A minibinder against a putative nickel-responsive regulator

The target was a putative nickel-responsive regulator from Pseudomonadota.

Target sequence: MQRFTISLDDKLAQQFDGLIAHSGYDNRSEAVRDLIRERLDRKDVDELATSQCSAIATYVYDHHDHTVMEKLLSVQHEHHDLVVTSQHVHLDHDHCLETVVLRGPTKAVRACGEQLVALRGVHHGRVHYIPLASEGRGHRHPHGPGAKHKHFTPSS

Starting binder sequence: GRRSSAYQRFYAYASRFLRNYRYDLNPEKRRAYLRAALEMAEELYAEGDDNFRFYIQQLRRFARQQ

All structures and effects described here came from computation, and none was measured in an experiment.

The first design changed L to F at position 18 and R to S at position 22, and predicted affinity rose. In the binder's first helix, L18 had touched the target's M69 and E70, and the larger ring also reached H66 and L73. In the following loop, S22 formed a hydrogen bond to target H66, where arginine had only rested against it. Either change could have helped, and both were carried forward.

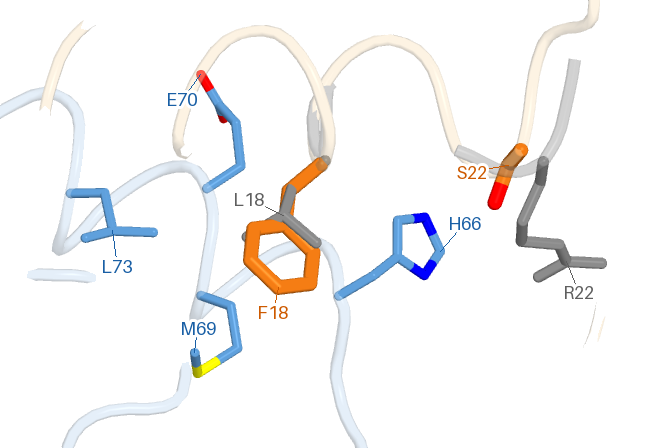
L to F at position 18 and R to S at position 22 beside H66, M69, E70 and L73, with old side chains gray, new ones orange and target residues blue. These views use one predicted model apiece and draw its polar contacts as dashes; the text goes by what most predictions agree on, which may be fewer bonds.

With F to Y at position 54 and R to Y at position 61, both in the third helix, computed binding went up. Y54 kept the ring's contacts with target H88, H90 and C96, touched H63, and added a hydrogen bond to the target's Y61. The binder's own Y61 stayed against target H64 but lacked arginine's bond to the H63 backbone, which binder Q58 now engaged. The pair joined the running best.

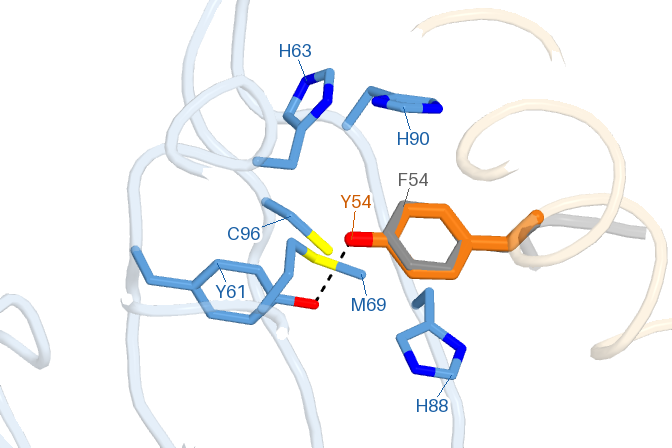
F to Y at position 54, with target Y61, H63, H88, H90 and C96.

A design with Y to F at position 11 and F to K at position 62 scored far below the running best. In the first helix, F11 still lay against target L73, Q76 and H77 but could not hydrogen-bond to Q76. At the end of the third helix, F62 had covered target H64, D65, H66 and M69, whereas lysine met only H66, with a hydrogen bond. The salt bridge from binder R19 to target E70 also disappeared. Neither mutation was kept.

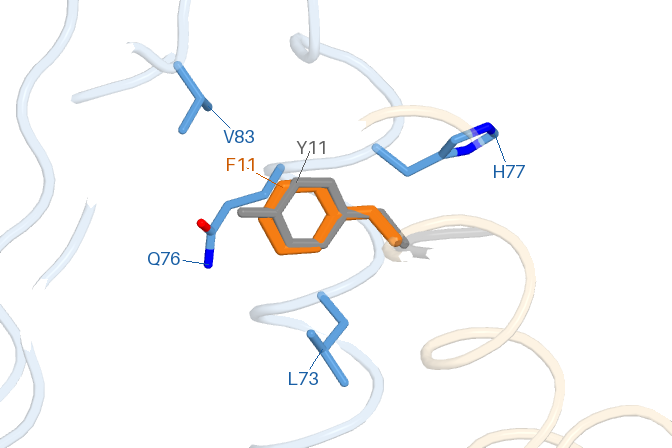
Y to F at position 11, with target L73, Q76, H77 and V83.

Predicted affinity fell with F to M at position 18 and Y to V at position 21. Methionine retained target H66 and E70 but let go of M69 and L73, the hydrophobic part of the patch. Valine made no lasting contact, where Y21 had leaned on target H66. Both losses suggested that broad rings covered this surface better.

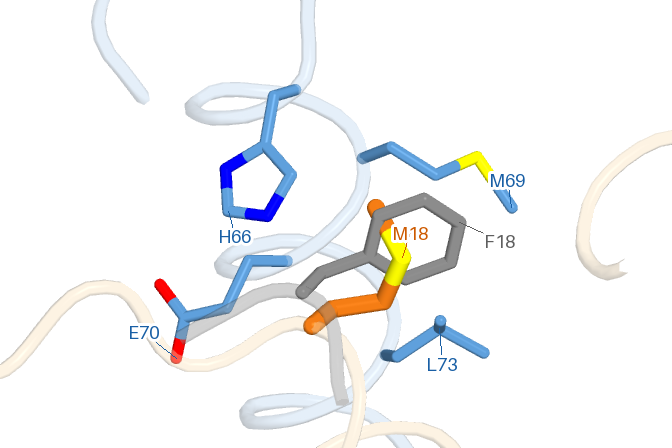
F to M at position 18, with target H66, M69, E70 and L73.

Changing F to H at position 18 and N to Y at position 51 sent computed binding far down. The binder could not be placed reliably, so its new contacts were unknown. Histidine may have been too polar for target M69 and L73, or tyrosine too bulky where N51, in the third helix, had bonded to the backbone of target S86.

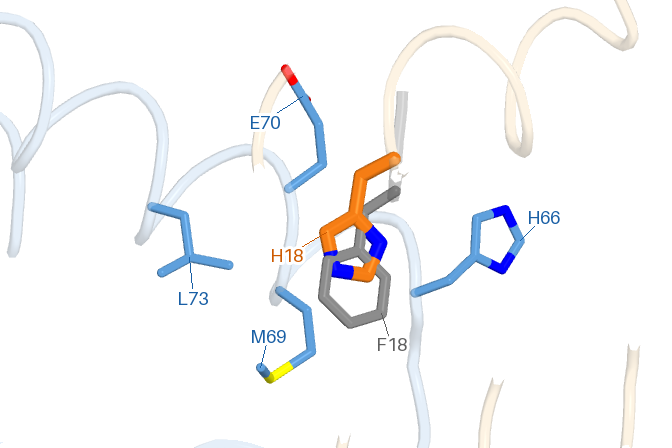
F to H at position 18, laid onto the earlier design's pose, with target H66, M69, E70 and L73.

The next design carried F to Y at position 18 and F to E at position 62, and it scored below the running best. Y18 touched the same target residues as phenylalanine. E62 gave up the ring's wider coverage for a hydrogen bond to target H66, while binder S22 lost its own bond to that histidine. The contacts pointed toward position 62, although a cost from the hydroxyl at 18 remained possible.

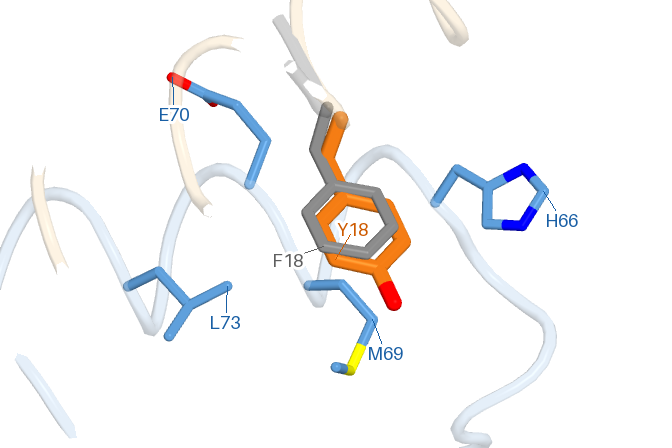
F to Y at position 18, with target H66, M69, E70 and L73.

Q to L at position 8, together with Y to Q at position 54, made predicted affinity fall steeply. No dependable model of the complex emerged. Q8, in the first helix, had rested against target H80, and Y54 had lain across H63, H88, H90 and C96. Glutamine can form hydrogen bonds, but it probably could not replace a broad ring among these histidines.

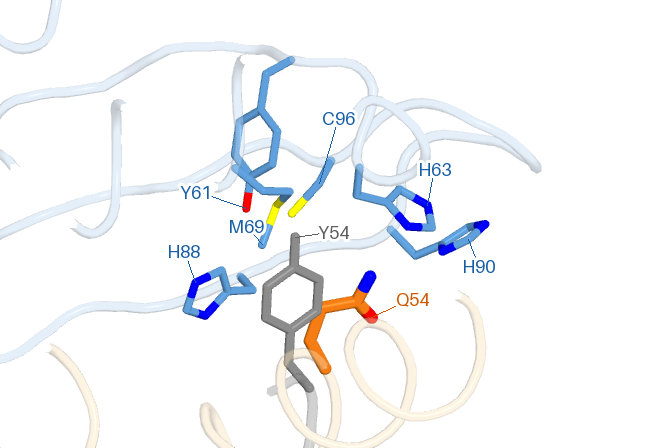
Y to Q at position 54, with target Y61, H63, H88, H90 and C96.

Computed binding also went far down with Q to E at position 8 and Y to L at position 54, and the binder's placement was again uncertain. Leucine offered hydrophobic surface without a flat face or a hydroxyl, so hydrophobicity alone may have been insufficient at 54. The new charge near target H80 could also have contributed.

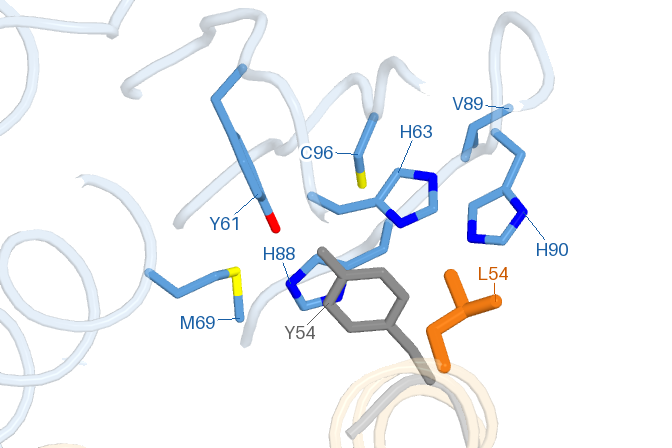
Y to L at position 54, with target Y61, H63, H88, H90 and C96.

The combination of F to L at position 10 and F to Y at position 62 scored far below the running best and gave no trustworthy binding geometry. F10, in the first helix, had only grazed target L73, though it may have supported the binder's fold. An added hydroxyl at 62 may have fitted poorly among target H64, D65, H66 and M69. The cause remained unresolved.

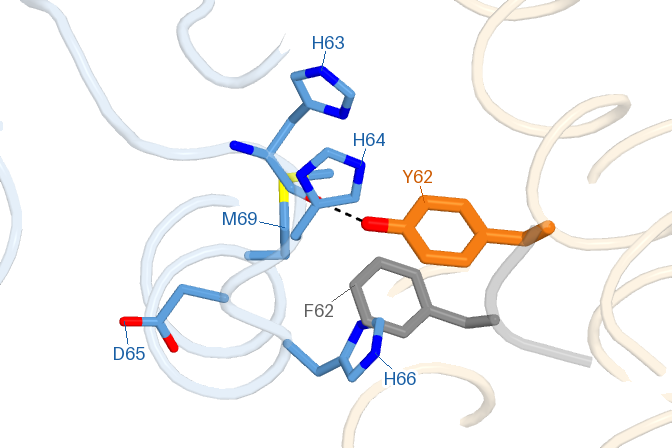
F to Y at position 62, with target H63, H64, D65, H66 and M69.

When Y to F at position 11 was paired with A to L at position 12, predicted affinity rose. F11 again gave up the hydrogen bond to target Q76, but this time it reached the hydrophobic V83, as did binder Y7. L12 offered target H77 a larger nonpolar surface than alanine had. Both mutations entered the running best. Since F11 was evidently tolerated, the earlier large drop probably owed more to lysine at 62.

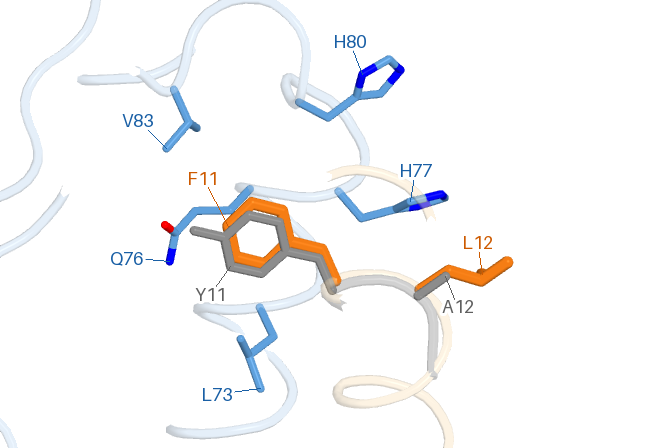
Y to F at position 11 and A to L at position 12, with target L73, Q76, H77, H80 and V83.

Computed binding went down with R to A at position 30 and Y to F at position 54. Position 30, in the second helix, had no persistent target contact with either side chain. F54 stayed against target H88, H90 and C96 and touched H63, but lost the hydrogen bond to target Y61. That loss was a plausible cause, though an indirect effect of A30 could not be excluded.

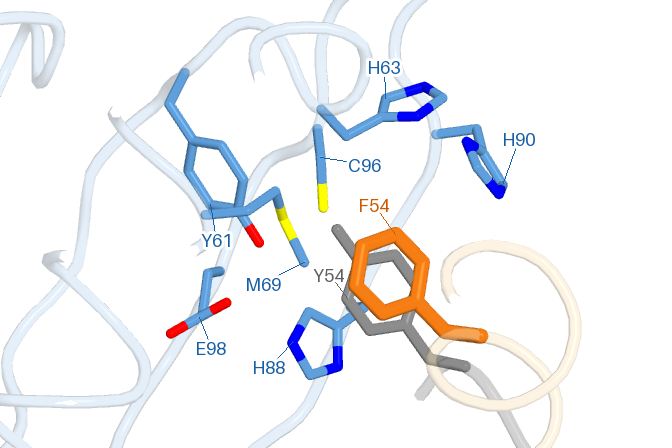
Y to F at position 54, with target Y61, H63, H88, H90 and C96.

A design combining Y to L at position 21 with F to E at position 62 scored far below the running best, and its position on the target was unresolved. Both original rings had touched target H66, and F62 had also touched H64. Removing them together may have left that end of the interface with too little support.

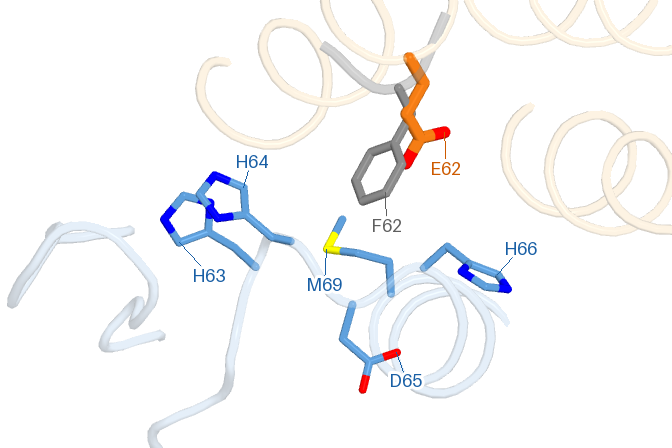
F to E at position 62, laid onto the earlier design's pose, with target H63, H64, D65, H66 and M69.

Predicted affinity fell sharply with S to A at position 15 and Q to H at position 58. A15, in the first helix, still met target L73 and S74. H58, in the third, reproduced glutamine's hydrogen bonds to target H63 and its contact with M69. Elsewhere, binder F11 left target V83 and binder S22 lost its bond to target H66, but the contacts did not readily explain so large a drop.

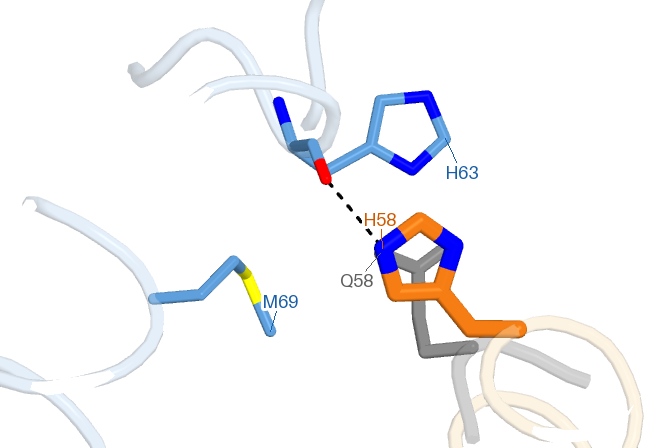
Q to H at position 58, with target H63 and M69.

With Q to H at position 58 and F to E at position 62, computed binding again went far down. H58 held the backbone of target H63 but lost the bond to its side chain. E62 abandoned target H64 and bonded to H66, once more as binder S22 lost that bond. Binder Y7 and F11 both withdrew from target V83, hinting at a shift across the interface.

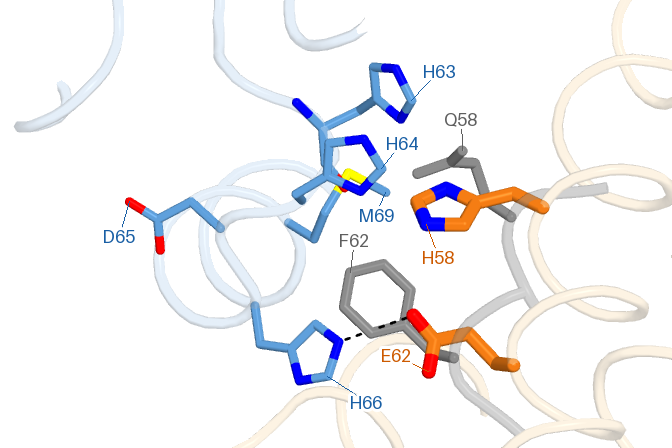
Q to H at position 58 and F to E at position 62, with target H63, H64, D65, H66 and M69.

Mutating F to L at position 11 and Y to F at position 54 left predicted affinity about the same. L11 kept target Q76 and H77 but lost L73 and V83, and F54 lacked the bond to target Y61. New contacts from binder F10 to target L73 and binder Y55 to target M69 may have compensated. The hydroxyl at 54 thus appeared dispensable in this setting, and the running best was unchanged.

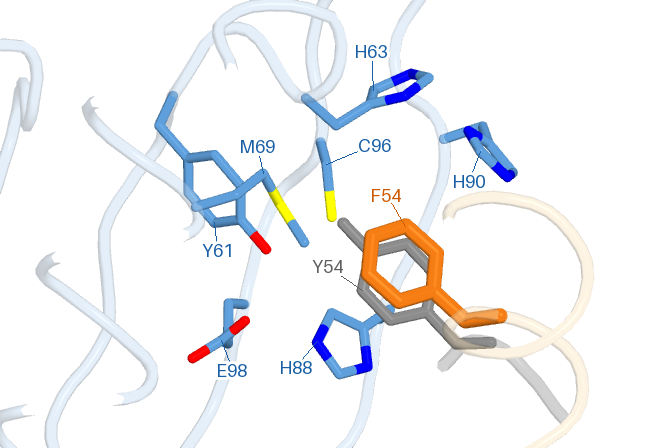
Y to F at position 54, with target Y61, H63, H88, H90 and C96.

The design with F to Q at position 11 and F to S at position 62 scored far below the running best. Q11 touched the same target residues as leucine had, but was polar and drew no compensating contacts. S62 reached only target H66, through a hydrogen bond. The binder's R19 salt bridge and S22 hydrogen bond both vanished. As with lysine and glutamate, a polar bond from position 62 seemed a poor exchange for the ring.

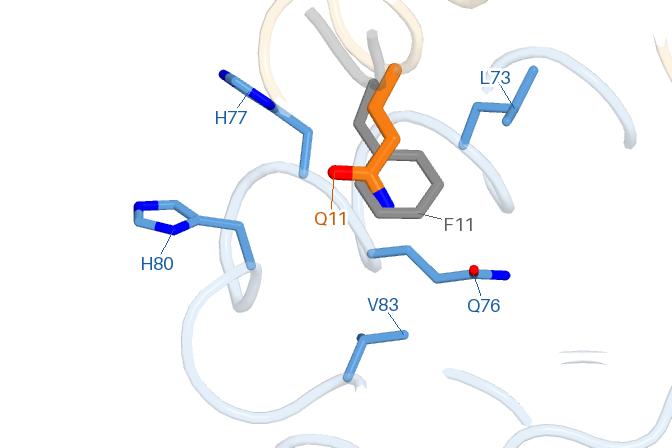
F to Q at position 11, with target L73, Q76, H77, H80 and V83.

Y to Q at position 21 and Y to N at position 55 brought a large fall in predicted affinity, with no reliable docking arrangement. Y21 had rested against target H66, while Y55, in the third helix, had spanned target L73 and H88 and hydrogen-bonded to the latter. The smaller amides probably could not supply the same surface, though their separate effects were unknown.

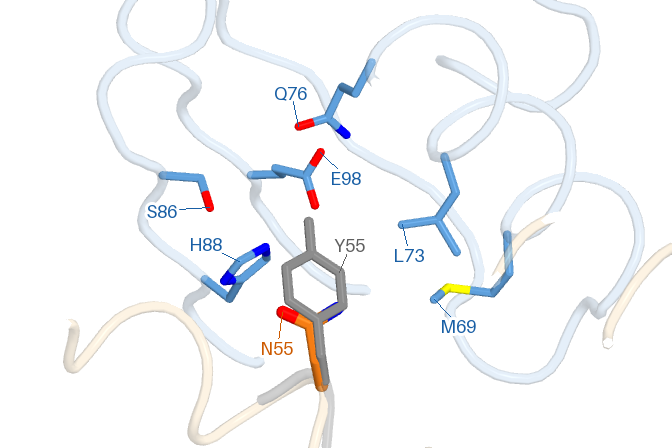
Y to N at position 55, laid onto the earlier design's pose, with target M69, L73, Q76, S86 and H88.

The best design overall was the one that introduced F11 and L12, and it also carried F18, S22, Y54 and Y61. It scored far above the starting binder, and its interface was predicted with confidence.

Final binder sequence: GRRSSAYQRFFLYASRFFRNYSYDLNPEKRRAYLRAALEMAEELYAEGDDNFRYYIQQLRYFARQQ

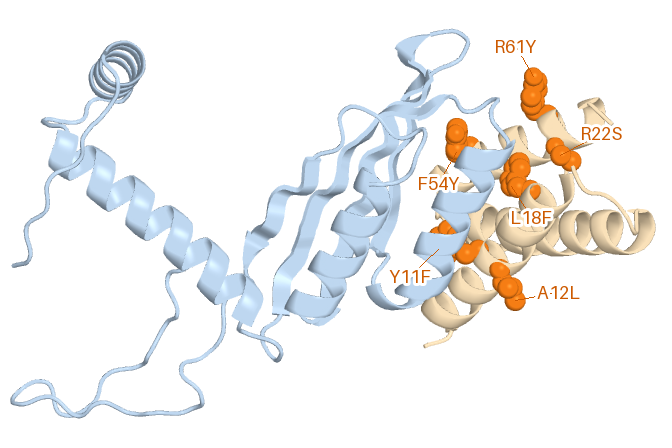
The whole final complex, with the target pale blue, the binder pale orange and the side chains that differ from the start as orange spheres.

The predictions favored broad, largely nonpolar side chains against this histidine-rich surface, with the caution that mutations were always tested in pairs. On the binder's first helix, they favored phenylalanine at 18 over target M69 and L73, and a hydrophobic residue at 11 near target Q76 and H77, with the best design pairing F11 with L12. Binder Y21 and S22 met target H66, and binder R19 supplied a salt bridge to target E70.

On the third helix, the predictions favored an aromatic ring at 54 against target H88, H90 and C96, with perhaps an edge for tyrosine, which bonded to target Y61. They also favored keeping binder Y55 against target H88, binder Q58 bonded to target H63, and binder Y61 and F62 beside target H64. The changes to avoid were nonaromatic residues at 21, 54 or 55, histidine at 18 or 58, glutamine at 11, and any of the replacements tried for F62, even those that gained a hydrogen bond.